# Side-chain changes in a minibinder against a MalT-like TPR protein

The target is a MalT-like TPR region domain-containing protein from unclassified Elusimicrobiota, possibly just one domain of it.

Target sequence: MKKCLEEKDSYIEGRISESHARRKNSFSTWLKYAEFKLLKGSYALSASGFLNAGIAIEKTNPSIALKTYRKGFEACIKGGLVESAIFLVSRMASLLERRKKFLSASKVYIKMADFCESRSMFFLAADSAEHAAELMRAAGKDISNYQRPAELWLKNADYWAGQKNKADEAWSRRRAALYMEYISK

Starting binder: MSAKLQKKLSDLGIEVAEELREAMENNPPEEAEKKAEKIFKKASKKFKEIIEDYKKEVKKAAEE

The predicted pose of the binder on its target:
């Protein structure tokens, strides 16, 4: 009798726990996980937790999702995690652009460009800086920001020159020249 | 970044997030973290492929 009742109670608790796990695949559960892993220095798991938390809350509260993605990006910086950082930045930028927050989105792309540059990923750095400049123009800002993508395309060209890849070097130098021309006008 | 590249990278991030969630729900913590390492390694390979494909697309578009 008692053993049978305990098994039934355990089964019910398992069903309730499974139900809570589905609801607990939620913003608060992922946020607590991510913050715990951040404290432990497990930056990859922390960043993935912040990504999951942001996804879970994005439709309900985009502002909280943005703050959550930013925490994930900061964790990626601490861990030197380029791929994870790009996932977080992509979510942030996409959400900001959909909400027509073009200046804020441009700032996110500038941060991505700086991070990619610090990791010698010059193609992505230059591409991100281009997009930031386009978003600043869409926001009505006067821009000599084409200097940044021009500089980064030149760094990309130098990278490919060092790899003895003349085609990619030449392409990158032509793209840099395009932006330098915009600046001189 | 093009909207297409942004979508591909965002979708990869969602895939990673979903696989990590599954690993955590179905495994003890130590095994879940080992699976997470495999998930991240696979994602890194897919990331590199997405970037290389994007580079080719950008260069083709510039040539018209």
């Amino acid at each position: 009798m008692k053993k049978c009742l305990e098994e039934k109670d355990s089964y019910i608790e398992g069903r309730i726990s499974e139900s809570h796990a589905r609801r607990k695949n939620s913003f608060s559960t992922w946020l607590k996980y991510a913050e715990f892993k951040l404290l432990k220095g497990s930056y990859a798991l922390s960043a993935s937790g912040f990504l999951n938390a942001g996804i879970a809350i994005e439709k309900t509260n985009p502002s909280i999702a943005l703050k959550t993605y930013r925490k994930g990006f900061e964790a990626c910086i601490k861990g030197g995690l380029v791929e994870s950082a790009i996932f977080l930045v992509s979510r942030m930028a996409s959400l900001l652009e959909r909400r027509k927050k073009f200046l804020s989105a441009s700032k996110v792309y500038i941060k991505m460009a700086d991070f990619c540059e610090s990791r010698s990923m010059f193609f992505l750095a230059a591409d991100s800086a281009e997009h930031a400049a386009e978003l600043m123009r869409a926001a009505g800002k006067d821009i000599s920001n084409y200097q940044r993508p021009a500089e980064l395309w030149l760094k990309n060209a130098d990278y490919w020159a060092g790899q003895k890849n003349k085609a990619d070097e030449a392409w990158s130098r032509r793209r840099a020249a395009l932006y330098m021309e915009y600046i001189s006008k | 970044m093009s909207a297409k590249l942004q979508k591909k990278l965002s979708d990869l991030g969602i895939e990673v997030a979903e696989e990590l969630r599954e690993a955590m729900e179905n495994n003890p913590p130590e095994e879940a973290e080992k699976k997470a390492e495999k998930i991240f390694k696979k994602a890194s390979k897919k990331f590199k492929e997405i970037i290389e494909d994007y580079k080719k697309e950008v260069k083709k578009a510039a040539e018209e």

All structures and binding effects described here come from prediction, and none has been measured.

## Trial 1: E18N

With E18N, the binder's affinity is predicted to hold steady. Position 18 lies in the binder's first helix, where neither glutamate nor asparagine keeps a lasting contact with the target. Removing the charge seems to matter little, and the starting design remains the incumbent.

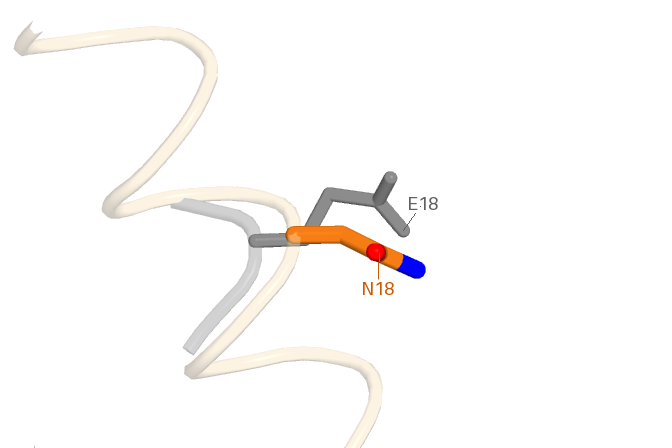
The E18N site, with the old side chain gray and the new one orange; no target residue, blue in other close-ups, is near enough to draw. Dashes in these pictures mark polar contacts in a single prediction; some don't hold up in repeat predictions, and the text doesn't count them.

## Trial 2: A17L

A17L probably makes a worse binder. In the incumbent, Ala17 of the first helix rests against the target's Leu51, while its backbone hydrogen-bonds to the target's Asn52. With leucine, the complex cannot be modelled reliably. A backbone contact implies a close approach, so I suspect there is room for little more than a methyl group.

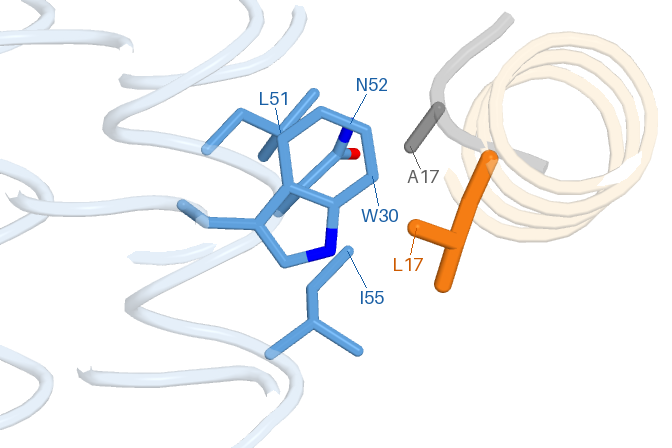
A17L beside the target's Trp30, Leu51, Asn52 and Ile55.

## Trial 3: A17M

For the A17M variant, predicted affinity declines. Methionine is unbranched and more flexible than leucine, yet it too leaves the binder's placement uncertain, so we cannot say what becomes of the contacts with the target's Leu51 and Asn52. Size looks like the shared problem, and Ala17 stays.

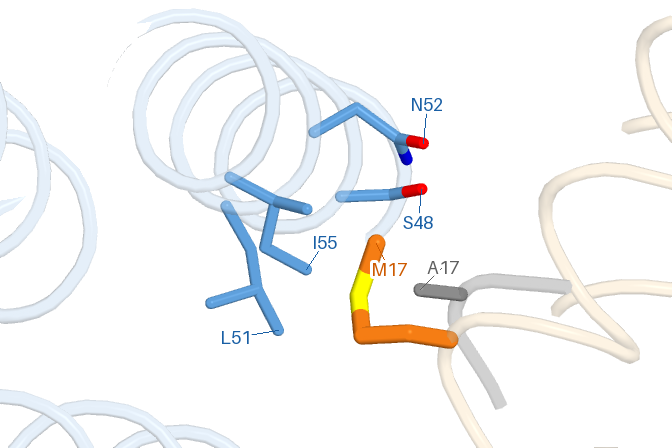
A17M with the target's Ser48, Leu51, Asn52 and Ile55.

## Trial 4: A62R

The A62R variant probably binds about as well as the incumbent. Ala62, near the end of the binder's second helix, touches the target's Trp171. Arginine keeps that contact and reaches the target's Arg175, bringing like charges together. Repulsion may cancel the extra packing, and the change is not kept.

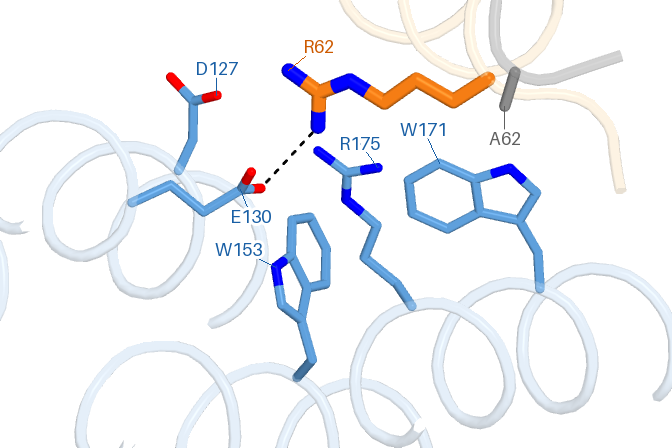
A62R among the target's Asp127, Glu130, Trp153, Trp171 and Arg175.

## Trial 5: V58L

Carrying V58L, the binder is predicted to bind more strongly than the incumbent. Valine and leucine at this second-helix position both sit against the target's Phe123 and Trp171. With the partners unchanged, I infer that leucine's longer reach fits these rings better, and it also favors a helix more than β-branched valine does. This variant becomes the incumbent.

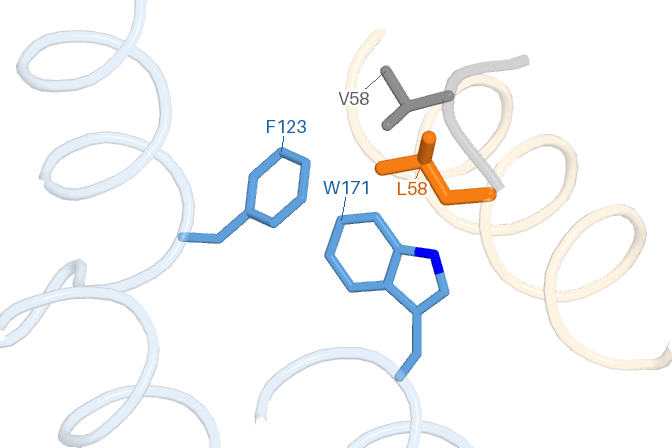
V58L next to the target's Phe123 and Trp171.

## Trial 6: A62W

Should the binder carry A62W, its affinity is expected to fall. Where alanine meets only the target's Trp171, tryptophan also spreads over Arg174, Arg175 and Leu178. The added contacts do not explain the loss, though so large a ring may be awkward to accommodate. Ala62 is retained.

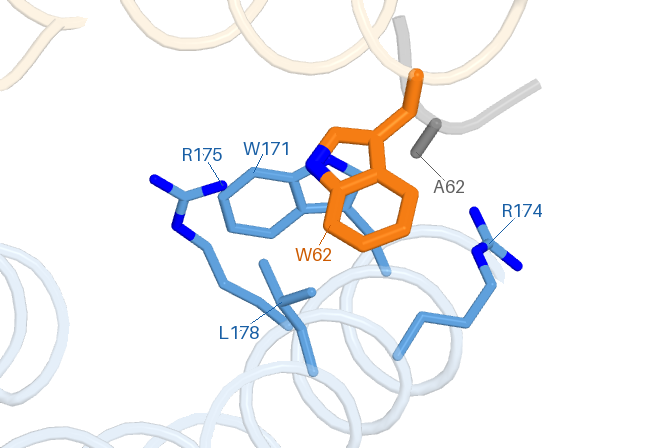
A62W with the target's Trp171, Arg174, Arg175 and Leu178, the old binder superposed on the new pose.

## Trial 7: F40M

The prediction for F40M is a much worse binder. Phe40, in the binder's second helix, covers the target's Ala44, Leu45 and Ser48, whereas methionine merely grazes the target's Ser84. The binder's Ala17 also loses its backbone hydrogen bond to the target's Asn52, although the binder's Ser2 gains a bond to the target's His131. A broad, rigid ring may seat both helices in a way that a flexible chain cannot.

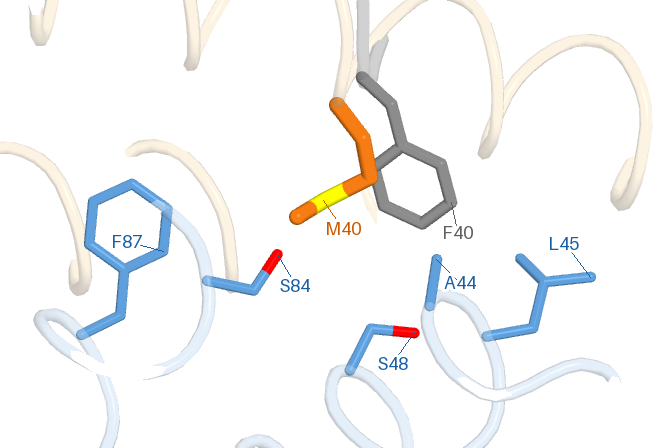
F40M near the target's Ala44, Leu45, Ser48, Ser84 and Phe87.

## Trial 8: F40L

For the F40L variant, computed affinity drops. Leucine still reaches the target's Ala44 but gives up Leu45 and Ser48. Being hydrophobic is apparently not enough here, and the patch seems to need the span of the ring.

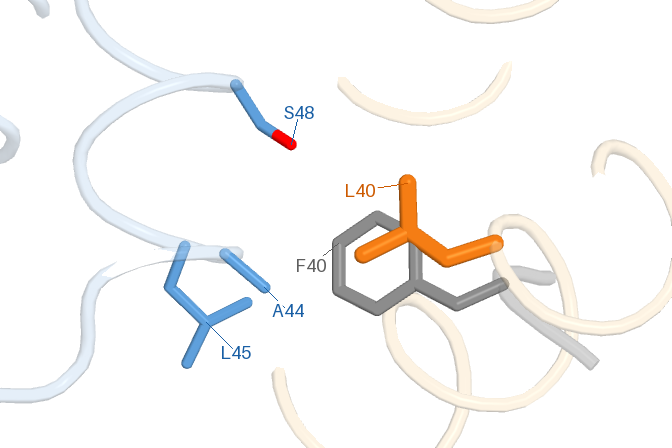
F40L facing the target's Ala44, Leu45 and Ser48.

## Trial 9: R21D

The R21D variant probably binds far more weakly. In the incumbent, Arg21 of the first helix lies against the target's Trp30 and hydrogen-bonds to its Asn52. With aspartate, no dependable binding arrangement emerges. Arginine offers a long chain and a cationic, hydrogen-donating tip well suited to an indole and an amide, and a short carboxylate presumably replaces neither.

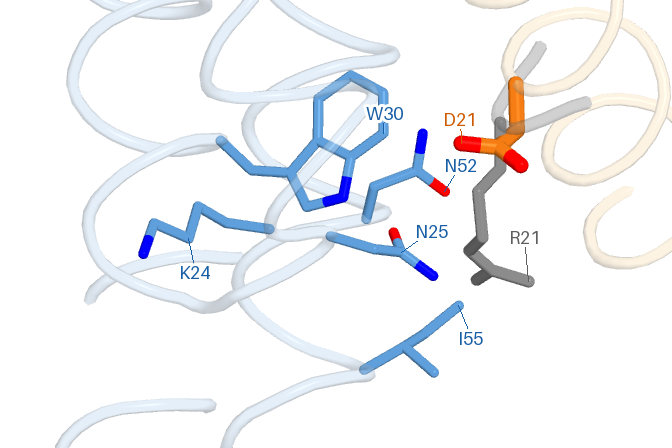
R21D with the target's Lys24, Asn25, Trp30, Asn52 and Ile55.

## Trial 10: S44I

Carrying S44I, the binder is probably weaker than the incumbent. Ser44, in the second helix, hydrogen-bonds to the target's Glu83. Isoleucine trades that bond for packing against Glu83, Ile86 and Leu124, and the binder shifts.

The binder's Val16, Met24 and Phe40 now meet the target's Phe87, Leu45 and Ser84, respectively. However, its Leu9 leaves the target's Ile86, its Phe40 leaves Ala44, and its Glu33 loses the salt bridge to Lys37. My reading is that the bulkier group displaces the binder while depriving a carboxylate of its partner.

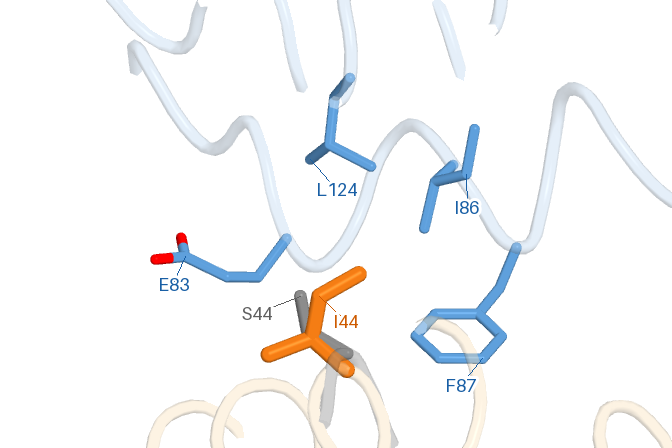
S44I with the target's Glu83, Ile86, Phe87 and Leu124, the old binder superposed on the new pose.

## Trial 11: F40V

Should the binder carry F40V, its predicted affinity will fall. Valine only brushes the target's Ala44, Leu45 and Ser48. The first helix suffers too: the binder's Ala17 loses the target's Leu51 and Asn52, and its Arg21 comes off the target's Trp30. This supports the idea that Phe40 helps position the whole binder, and it stays.

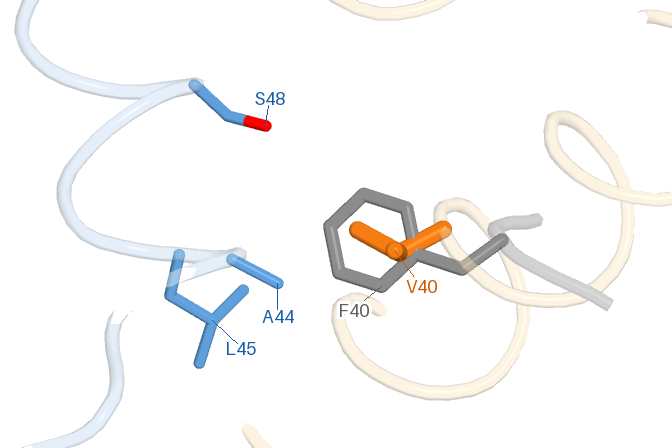
The target's Ala44, Leu45 and Ser48 around F40V.

## Trial 12: E25D

E25D is modelled as a worse binder. Glu25, late in the first helix, has no persistent partner on the target, and aspartate makes only glancing contact with the target's Arg22. That hardly accounts for the loss. Aspartate's lower helix propensity is one possible cause.

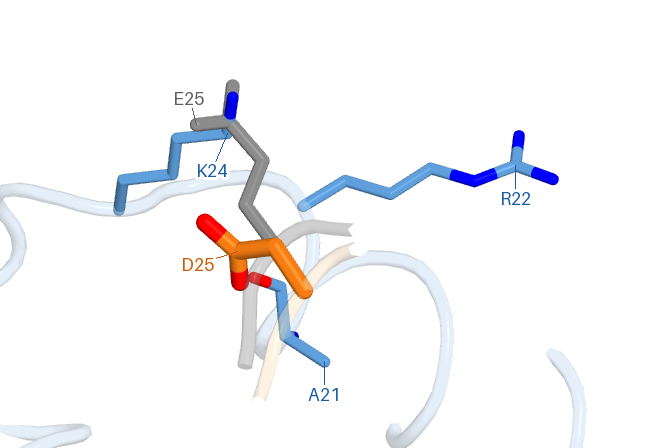
E25D near the target's Ala21, Arg22 and Lys24.

## Trial 13: P28S

For the P28S variant, predicted affinity improves. Position 28 sits in the loop between the binder's helices, and neither proline nor serine holds a contact with the target. Nearby, though, the binder's Glu33 gains a hydrogen bond to the target's Tyr33. Releasing proline's backbone constraint may let the start of the second helix settle more favorably. The new incumbent carries V58L and P28S.

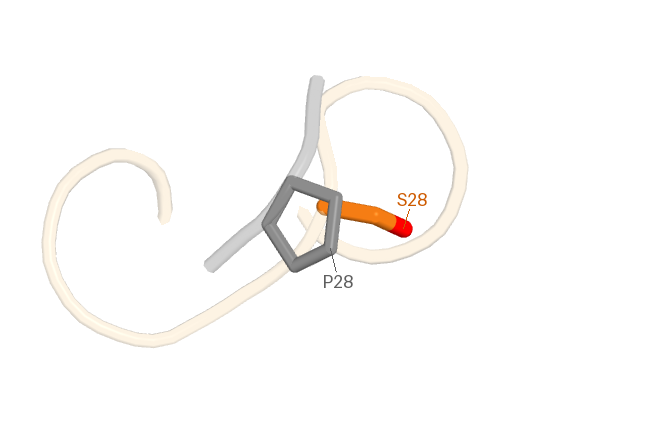
The P28S site, with no target residue close enough to draw.

## Trial 14: Q6K

The Q6K variant is expected to bind much less well. Gln6, early in the first helix, hydrogen-bonds to the target's Glu97 and Tyr109 in the incumbent. One might expect lysine to pair with that glutamate, but the complex no longer has a trustworthy model. Glutamine both donates and accepts hydrogen bonds, whereas lysine only donates, which may be what this site cannot tolerate.

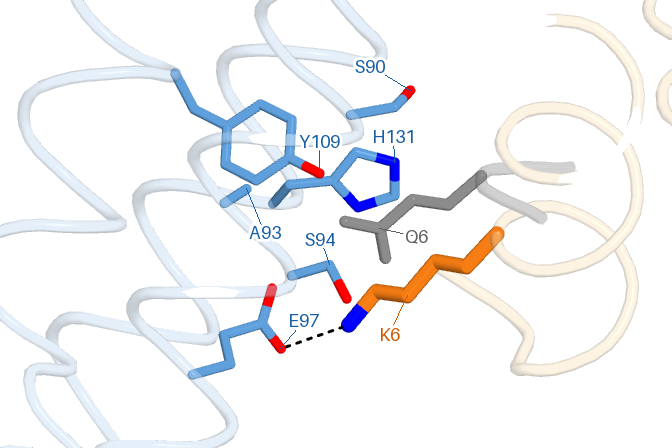
Q6K among the target's Ser90, Ala93, Ser94, Glu97, Tyr109 and His131.

## Trial 15: A62F

Carrying A62F, the binder is probably no different in affinity from the incumbent. Ala62 now only skims the target's Trp171, while phenylalanine lies against both Trp171 and Arg174. None of the larger residues tried here turns extra contact into a predicted gain, which suggests this edge of the interface has little to offer. Alanine stays.

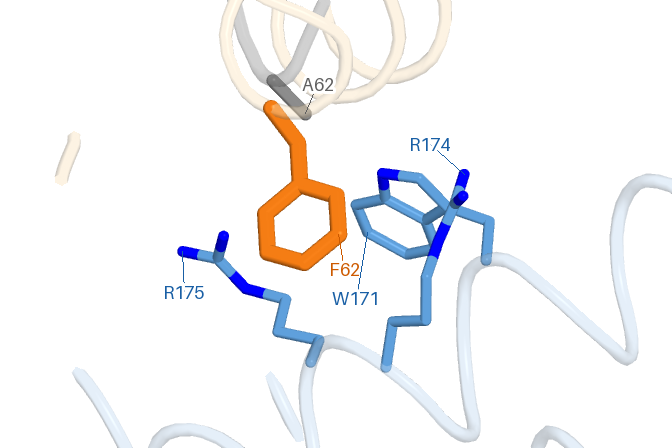
A62F beside the target's Trp171, Arg174 and Arg175.

## Trial 16: N26G

Should the binder carry N26G, its affinity is predicted to fall sharply. Asn26, at the end of the first helix, makes no regular target contact, and glycine scarcely reaches the target's Arg22. The hydrogen bond from the binder's Glu33 to the target's Tyr33, gained with P28S, disappears. Glycine may loosen the turn between the helices, so the incumbent keeps Asn26.

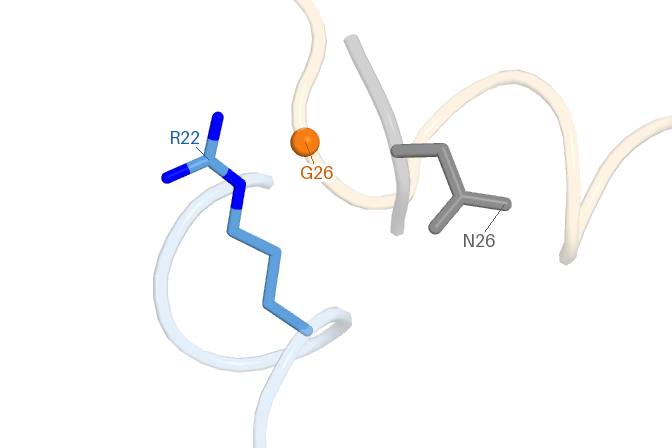
N26G and the target's Arg22.

## Trial 17: V16Q

V16Q probably gives a better binder. Val16, in the first helix, makes only marginal contact with the target's Ser48 and Phe87, whereas glutamine hydrogen-bonds to Ser48. Its longer, polar side chain seems to satisfy a hydroxyl that valine cannot, and it also suits a helix better. The change is kept.

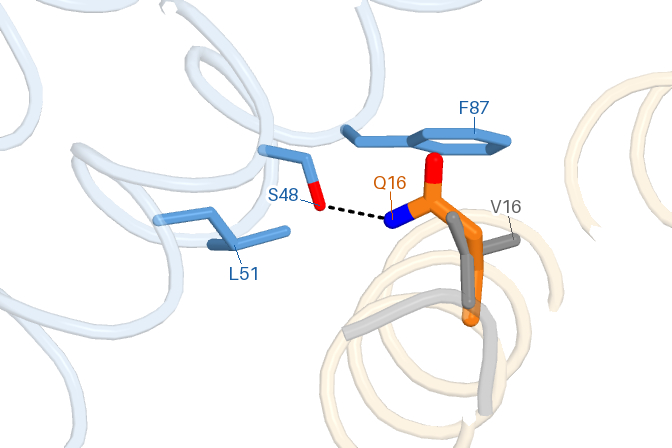
V16Q with the target's Ser48, Leu51 and Phe87.

## The final design

The best design combines V58L, P28S and V16Q. It is predicted to bind far better than the starting design, with a confidently modelled interface.

Final binder: MSAKLQKKLSDLGIEQAEELREAMENNSPEEAEKKAEKIFKKASKKFKEIIEDYKKELKKAAEE

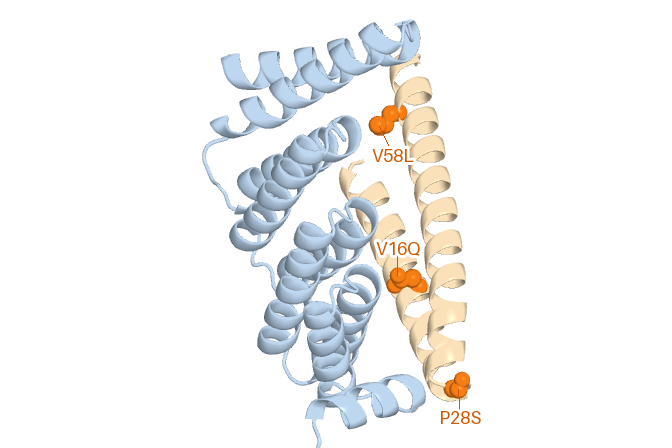
The final complex, with the target pale blue, the binder pale orange and the side chains that differ from the start as orange spheres.

## What this target wants from a binder

The predictions favor a closely fitted pair of helices. On the binder's first helix, they prefer a neutral amide at position 6, bonding to the target's Tyr109 and, in the final model, Asp127. They also prefer glutamine at 16 for the target's Ser48, a small residue at 17 against Leu51 and Asn52, and arginine at 21 against Trp30.

On the second helix, they favor phenylalanine at 40 over the target's Ala44, Leu45 and Ser48, a small hydrogen-bond donor at 44 for Glu83, and leucine at 58 against Phe123 and Trp171.

Other modelled contacts go untested. The binder's Leu9, Leu12, Leu20, Met24, Phe47, Ile51 and Tyr54 add largely nonpolar packing, while its Glu33 and Lys59 form salt bridges with the target's Lys37 and Asp168.

The predictions argue against lysine at binder position 6, bulk at 17, aspartate at 21, aliphatic replacements at 40 and isoleucine at 44. Enlarging 62 brings no predicted benefit, and tryptophan there is unfavorable. Around the binder's turn, even residues with no steady target contact matter, and the models favor keeping Glu25 and Asn26 while placing serine at 28.